Designing a minibinder against a bacterial four-helix bundle protein

The site on this bacterial four-helix bundle protein mixes oily and aromatic side chains with positively charged ones. The chemical problem is to cover the nonpolar surface without stranding the polar groups beside it. The binder is a helical miniprotein of 68 residues. All structures and binding effects described here come from computation, not from experiment.

Target sequence: MVRQPQHFPLWRDANRLLLAIEQAMRDFPRYHKYTLGTDLRRQAMAICQLVRRAAPRGDDQVARVTQLVEAVDDLKLQIQLGKELQAFQSFKHFQAISELVVAVGKQSGGWRTLVPGLACPV

Starting binder: MSKKKILTKEEAAELIRKKAKELGIDDPESKETLAIMVFGALIQSGSVEVPNGDPNKTLRWILEELAQ

Predicted structure:
Amino acid sequence: MVRQPQHFPLWRDANRLLLAIEQAMRDFPRYHKYTLGTDLRRQAMAICQLVRRAAPRGDDQVARVTQLVEAVDDLKLQIQLGKELQAFQSFKHFQAISELVVAVGKQSGGWRTLVPGLACPV
Amino acid sequence: MSKKKILTKEEAAELIRKKAKELGIDDPESKETLAIMVFGALIQSGSVEVPNGDPNKTLRWILEELAQ
């Protein structure tokens, strides 16, 4: 029986990242909240969906994991922009987001590195 | 620059086995997915030895150990 992805550390960290971004939106400056803030929230939600969609084995898993890695890289750039614009008002919120996006990046990047070599039949 | 522990492949396999037990994962396909994620994260952080620079060879060894 294939266990659902909700039990894996990557899924938990991706969901924690989404929740940390949602928390940071509470004090995001207004003129950034509905531009960059909206993009951050949408990207974090997309990452959670990509983690779920990449979990099934199949011919397209390499492509789906690659999409996930690209989405995480894009979120890292958006977070960096938020830092440079001083849009994150709470150091605790920014620190939590930064730690989580690094953890998600390591897990998804490592997954991308390994999954092509798993093409060999059992 | 502080020194960090670099795991051997045997230590990585044991870490993955302990994580699988912690998460209640005991089917082969889920163990394989967990091993890919944990070992992959260790590679990305430079925390595990990768003999001959071949991470998929090391992963295959780990997967064989976990299948026992």

Every substitution is in the binder. Each mutant is made from, and compared with, the template, meaning the best design so far. The template changes only when a mutant outranks it.

1. What does Ile25→Tyr do in the loop before helix 2? Result: The mutant is predicted to bind far more weakly. Ile25 rests against target Phe8, whereas the tyrosine mutant cannot be placed reliably on the target. A large ring with a hydroxyl may fit this nonpolar spot poorly.

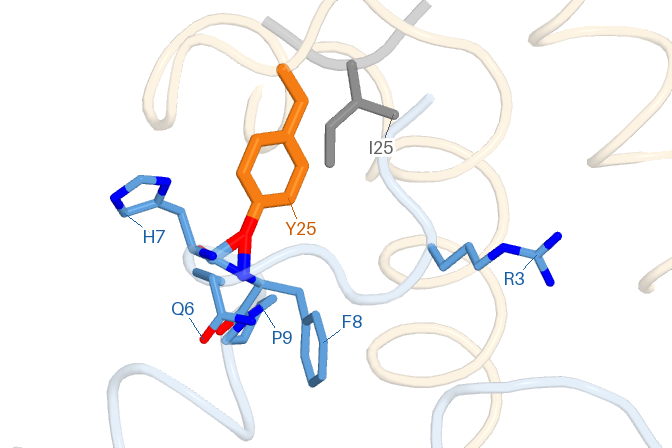
Ile25→Tyr near target Arg3, His7 and Phe8, with the old side chain gray, the new one orange and target residues blue, as in all the close-ups. The close-ups each come from a single predicted structure, whose polar contacts are dashed; a bond that most other predictions lack is treated as absent in the text.

2. How does Gln44→Ala, in helix 2, fare? Result: It ranks lower. Gln44 lies along target Lys106 and Gly109. The mutant's placement is uncertain, but a methyl group is probably too short to cover the surface that glycine leaves exposed.

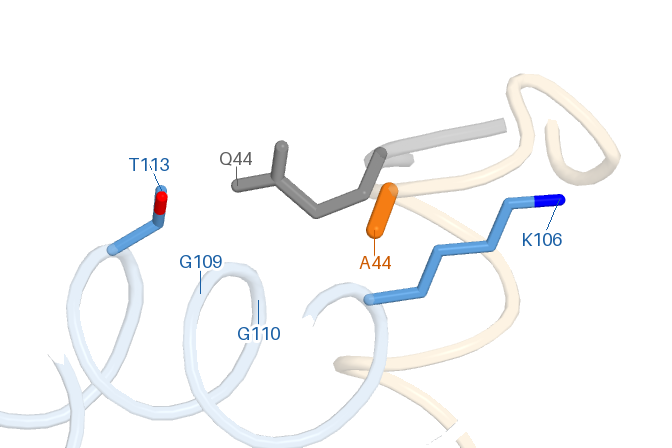
Gln44→Ala beside target Lys106, Gly109 and Gly110.

3. What follows from Thr33→Asp with Ile36→Trp, both in helix 2? Result: The modelled interaction gets much weaker, and no dependable arrangement emerges. In the template, Thr33 meets target Phe8, and Ile36 meets target Trp111, Leu114 and Leu118. A charge against an aromatic ring or the bulk of tryptophan could be responsible; the pair does not separate them.

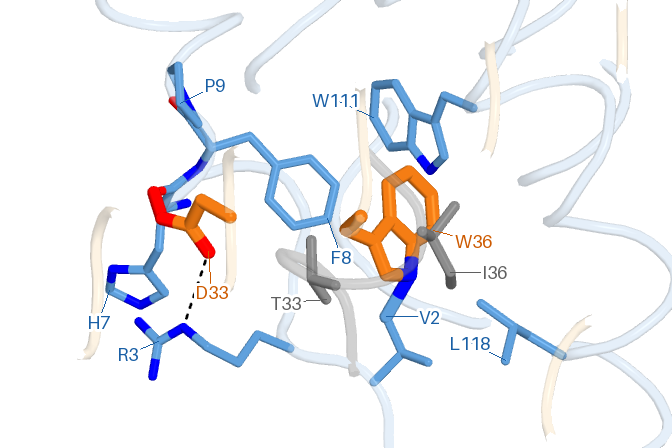
Thr33→Asp and Ile36→Trp near target Phe8, Trp111 and Leu118.

4. How does Ala41→Ser in helix 2, with Leu59→Ala in helix 3, compare? Result: The mutant is inferior by the score, and its position on the target is unresolved. Ala41 sits against target Gln107, and Leu59 against target Leu114. Either the added hydroxyl or the shortened hydrophobic side chain might explain the drop.

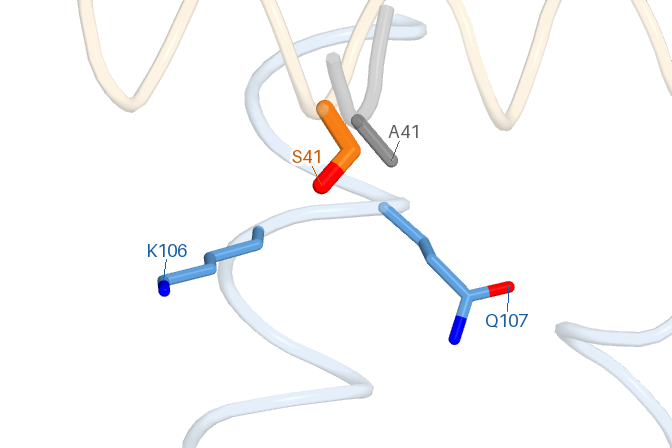
Ala41→Ser beside target Lys106 and Gln107.

5. What is the effect of Met37→Tyr in helix 2? Result: Predicted binding is far worse. Met37 nestles among target Phe8, Leu10 and Trp111. The mutant yields no trustworthy complex, perhaps because a rigid ring cannot follow the path of a flexible chain.

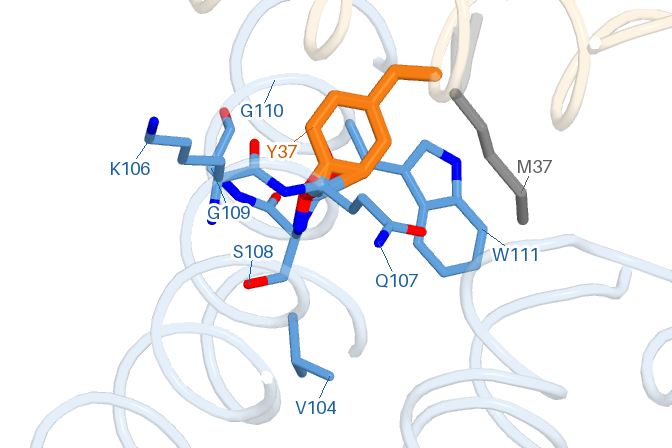
Met37→Tyr near target Gln107, Gly110 and Trp111.

6. Where do Leu34→Ile and Phe39→Ile together leave helix 2 and the design? Result: The mutant ranks far lower, with its binding mode in doubt. Leu34 covers target Phe8 and Pro9, while Phe39 covers target Leu114. Isoleucine is still hydrophobic but branches next to the backbone, which could disturb the fit or the helix at either position.

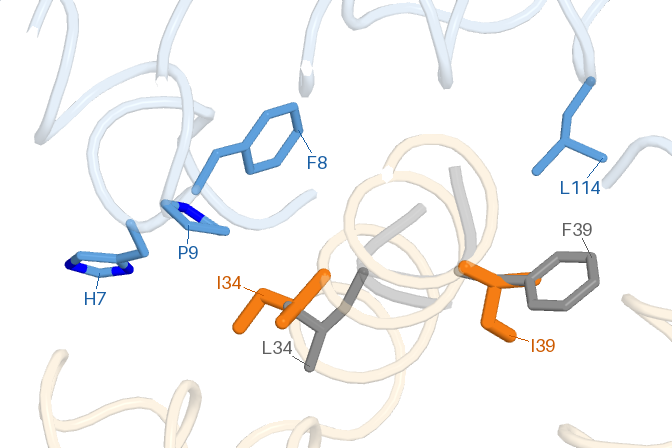
Leu34→Ile and Phe39→Ile with target Phe8, Pro9 and Leu114.

7. What about Leu34→Phe in helix 2, with Pro55→Glu in helix 3? Result: This mutant is far inferior by the score and cannot be positioned with confidence. Phenylalanine may crowd target Phe8 and Pro9, where Leu34 fits. Pro55 only grazes target Leu114, but its replacement could matter too.

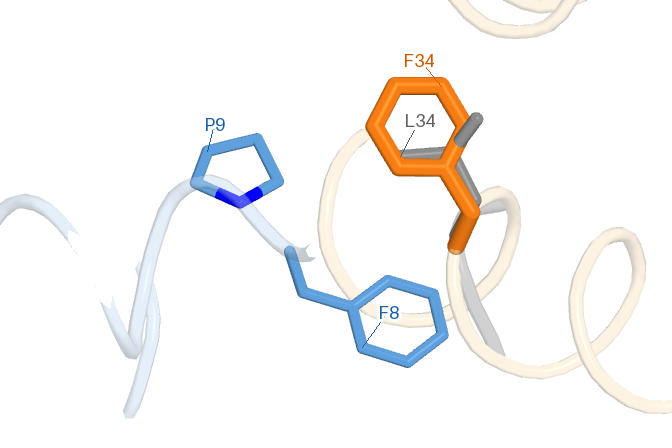
Leu34→Phe, overlaid on the template's pose, beside target Phe8 and Pro9.

8. How does Ile25→Val fare in the loop? Result: It is predicted to bind more weakly, and its placement is unreliable. Valine is one carbon shorter and may reach target Phe8 less well. Together with the tyrosine mutant, this suggests a spot suited to isoleucine's size.

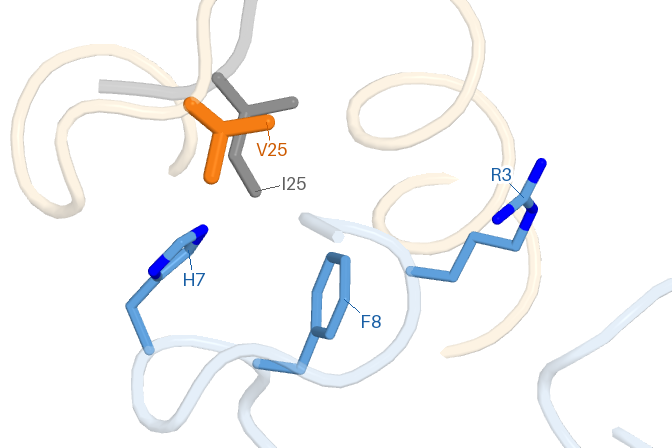
Ile25→Val near target Arg3, His7 and Phe8.

9. What does Phe39→Met do alone in helix 2? Result: The modelled interaction gets weaker. Phe39 offers target Leu114 a broad, rigid face, which a thin, flexible chain may not reproduce. The mutant's own contacts remain uncertain.

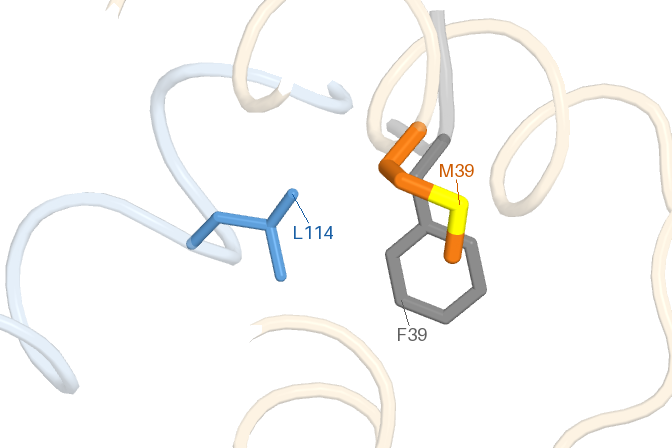
Phe39→Met beside target Leu114.

10. What happens with Glu32→Arg in helix 2? Result: The mutant ranks lower. Glu32 forms a salt bridge with target Arg57. No reliable complex is obtained, but reversing the charge would be expected to turn that attraction into repulsion.

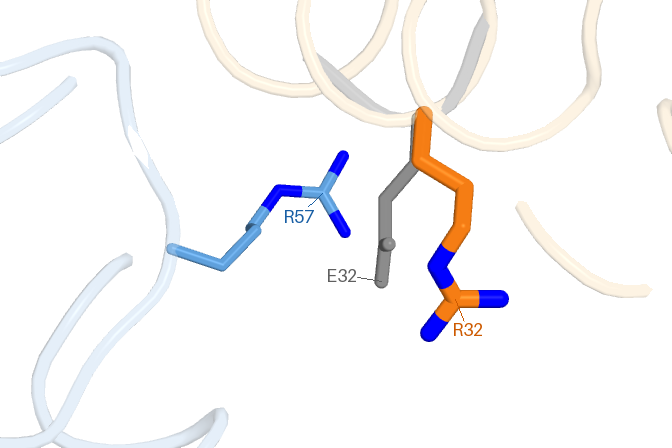
Glu32→Arg, overlaid on the template's pose, beside target Arg57.

11. How does Gln44→Asn compare in helix 2? Result: It is predicted to bind worse, with no clear placement. Asparagine keeps the amide but loses a methylene. Since alanine also ranks lower, glutamine's reach toward target Lys106 and Gly109 seems to matter.

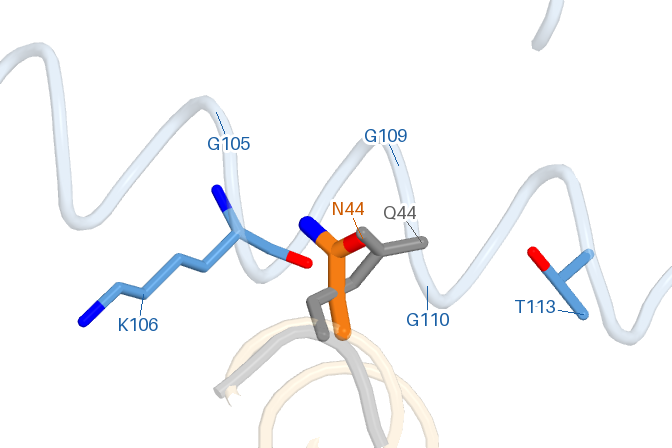
Gln44→Asn near target Lys106, Gly109 and Gly110.

12. What is the effect of Pro55→Met in helix 3? Result: The modelled interaction becomes far weaker and its geometry uncertain. Pro55's faint contact with target Leu114 does not explain this. Proline may instead hold the local backbone in shape, which would also fit the mutant carrying Glu55.

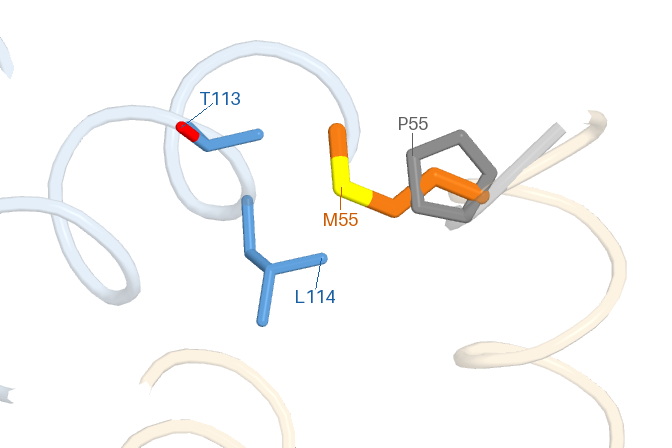
Pro55→Met, overlaid on the template's pose, near target Thr113 and Leu114.

13. How does Leu23→Asp, in helix 1, fare? Result: The mutant is predicted to bind more tightly and becomes the template. Leu23 only brushes target His7 and Arg12, whereas Asp23 makes a salt bridge with Arg12. That charge pairing plausibly outweighs a new, potentially repulsive approach of binder Lys19 to the same arginine.

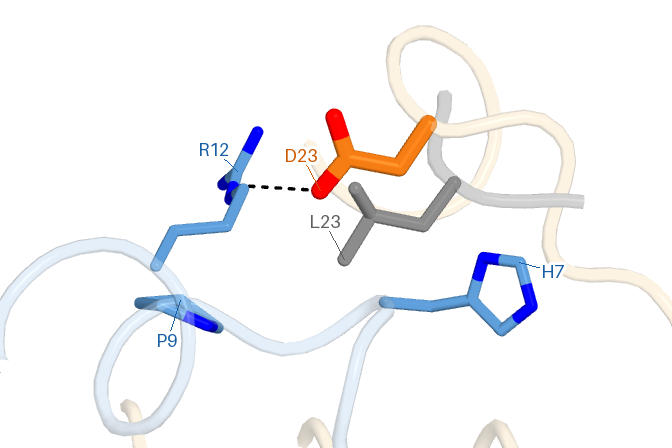
Leu23→Asp near target His7, Pro9 and Arg12.

14. What follows from Met37→Gln in helix 2, with Asn56→Arg in helix 3? Result: The mutant is far superior by the score, and both substitutions are carried forward. Gln37, similar in length to methionine, keeps the contacts with target Leu10 and Trp111. Arg56 hydrogen-bonds to the backbone of target Thr113, whereas Asn56 bonds to that of Leu114; both lie against target Leu114 and Gly117. Elsewhere, binder Glu29 meets target Arg57, binder Lys19 no longer sits close to target Arg12, and binder Ile43 leaves target Leu114. The gain cannot be assigned to either substitution alone.

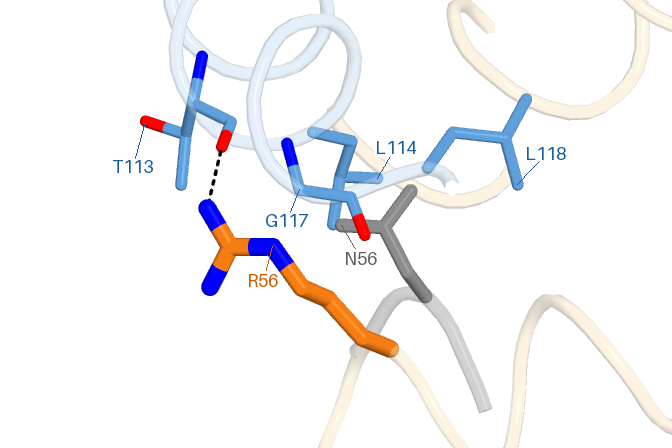
Asn56→Arg near target Thr113, Leu114 and Gly117.

15. What does Ile36→Met do in helix 2? Result: The modelled interaction gets stronger, making this the new template. Met36 keeps target Trp111 and Leu114 and trades Leu118 for Val115. Binder Arg56 also gains a hydrogen bond to the backbone of target Val115. An unbranched, flexible chain may let this region settle more closely.

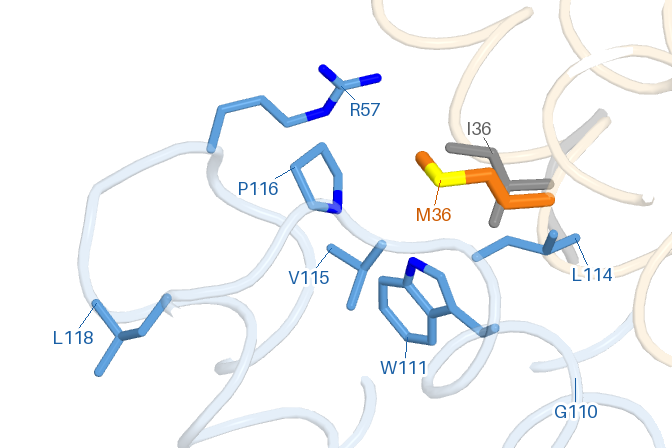
Ile36→Met among target Trp111, Leu114, Val115 and Leu118.

16. How does Gln37→Ala compare in helix 2? Result: Predicted binding is much weaker, with no dependable placement. Alanine probably leaves a gap beside target Leu10 and Trp111. Methionine and glutamine are both accommodated here, while tyrosine and alanine rank far lower, suggesting a need for a long, slender side chain.

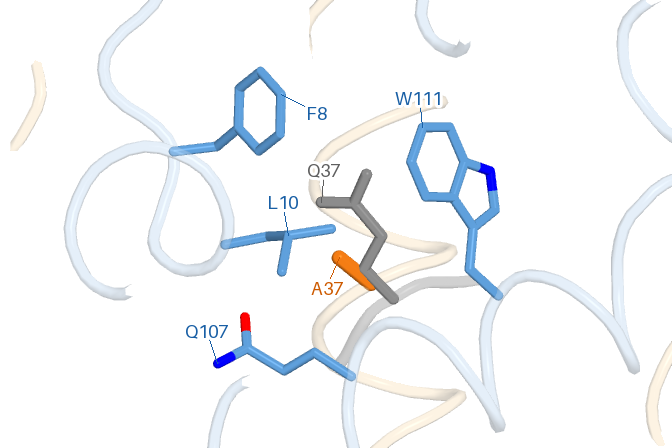
Gln37→Ala near target Phe8, Leu10 and Trp111.

17. What happens with Arg56→Phe in helix 3? Result: The mutant ranks far lower. In the template, Arg56 hydrogen-bonds to the backbone of target Thr113, Leu114 and Val115. The mutant's arrangement is uncertain, but a phenyl ring cannot donate such bonds, as arginine and asparagine can.

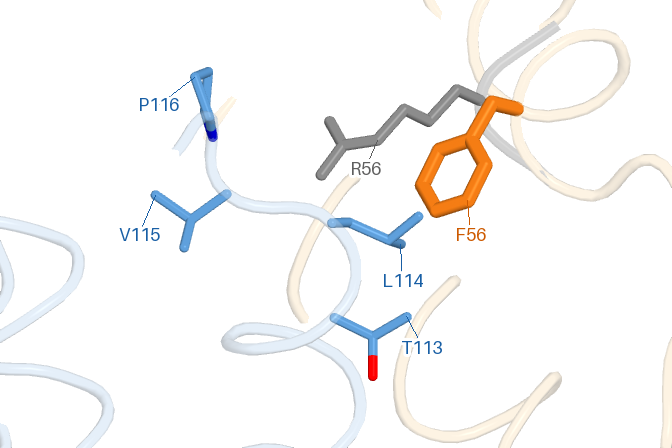
Arg56→Phe, overlaid on the template's pose, near target Thr113, Leu114 and Val115.

18. What is the effect of Leu59→Asp in helix 3? Result: It is predicted to bind far worse. Asp59 still touches target Leu114, but binder Arg56 loses both its hydrogen bond and its packing with that residue, and binder Gln44 leaves target Gly110. A carboxylate seems a poor partner for leucine. A need for hydrophobic bulk would also fit the mutant carrying Ala59.

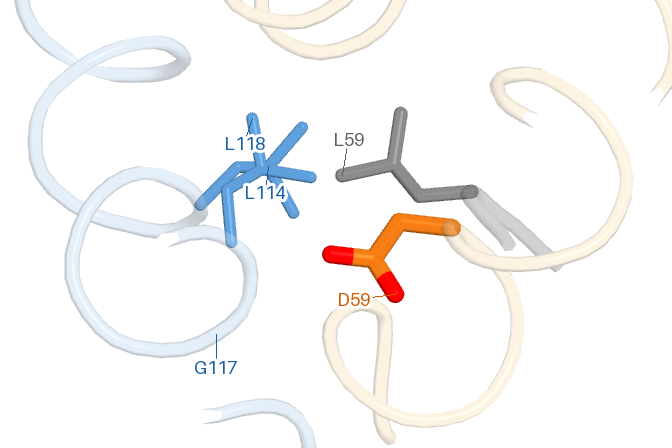
Leu59→Asp near target Leu114, Gly117 and Leu118.

19. How does Lys19→Met, in helix 1, fare? Result: The ranking is essentially unchanged, so the template keeps Lys19. Methionine turns a marginal contact with target Pro9 into a fuller one, while binder Arg56 loses its hydrogen bond to the backbone of target Val115. These effects may cancel.

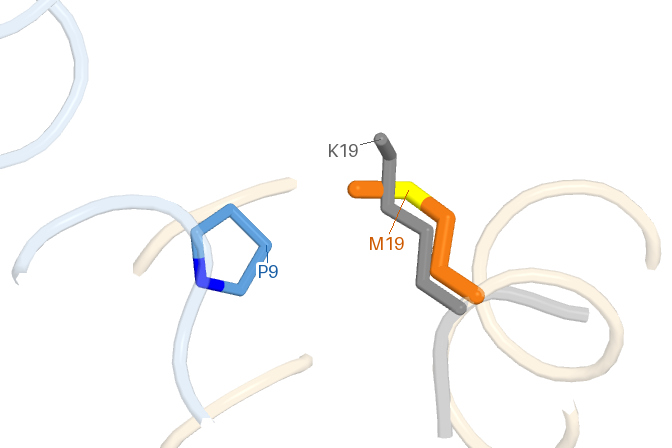
Lys19→Met beside target Pro9.

The best design is mutant 15, which carries Leu23→Asp, Ile36→Met, Met37→Gln and Asn56→Arg. It ranks far higher than the starting binder, and its interface is predicted with confidence.

Final binder: MSKKKILTKEEAAELIRKKAKEDGIDDPESKETLAMQVFGALIQSGSVEVPNGDPRKTLRWILEELAQ

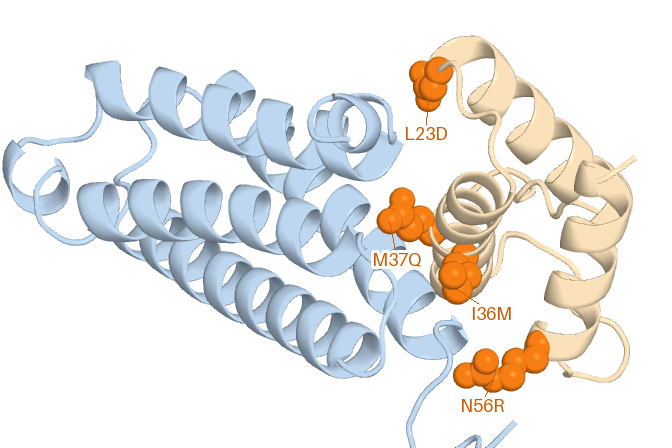
The whole final complex, with the target pale blue, the binder pale orange and the side chains that differ from the start as orange spheres.

What, then, does this target want? The predictions favor closely fitted cover for its nonpolar surface. Binder Ile25, Thr33 and Leu34 surround target Phe8, although only Ile25 is tested alone. Flexible Met36 and Gln37 lie against target Trp111, and Phe39 and Leu59 supply hydrophobic bulk against target Leu114.

Around that core, the predictions favor acidic side chains at binder positions 23 and 32, facing target Arg12 and Arg57. They also favor a hydrogen-bond donor at 56, with arginine engaging the target backbone from Thr113 to Val115, and the full length of Gln44 beside target Lys106. Pro55 is best retained despite its slight contact.

In these models, the things to avoid are tyrosine at binder position 25 or 37, shortened side chains at 25, 37 or 44, a positive charge at 32, a nonpolar ring at 56 and a negative charge at 59.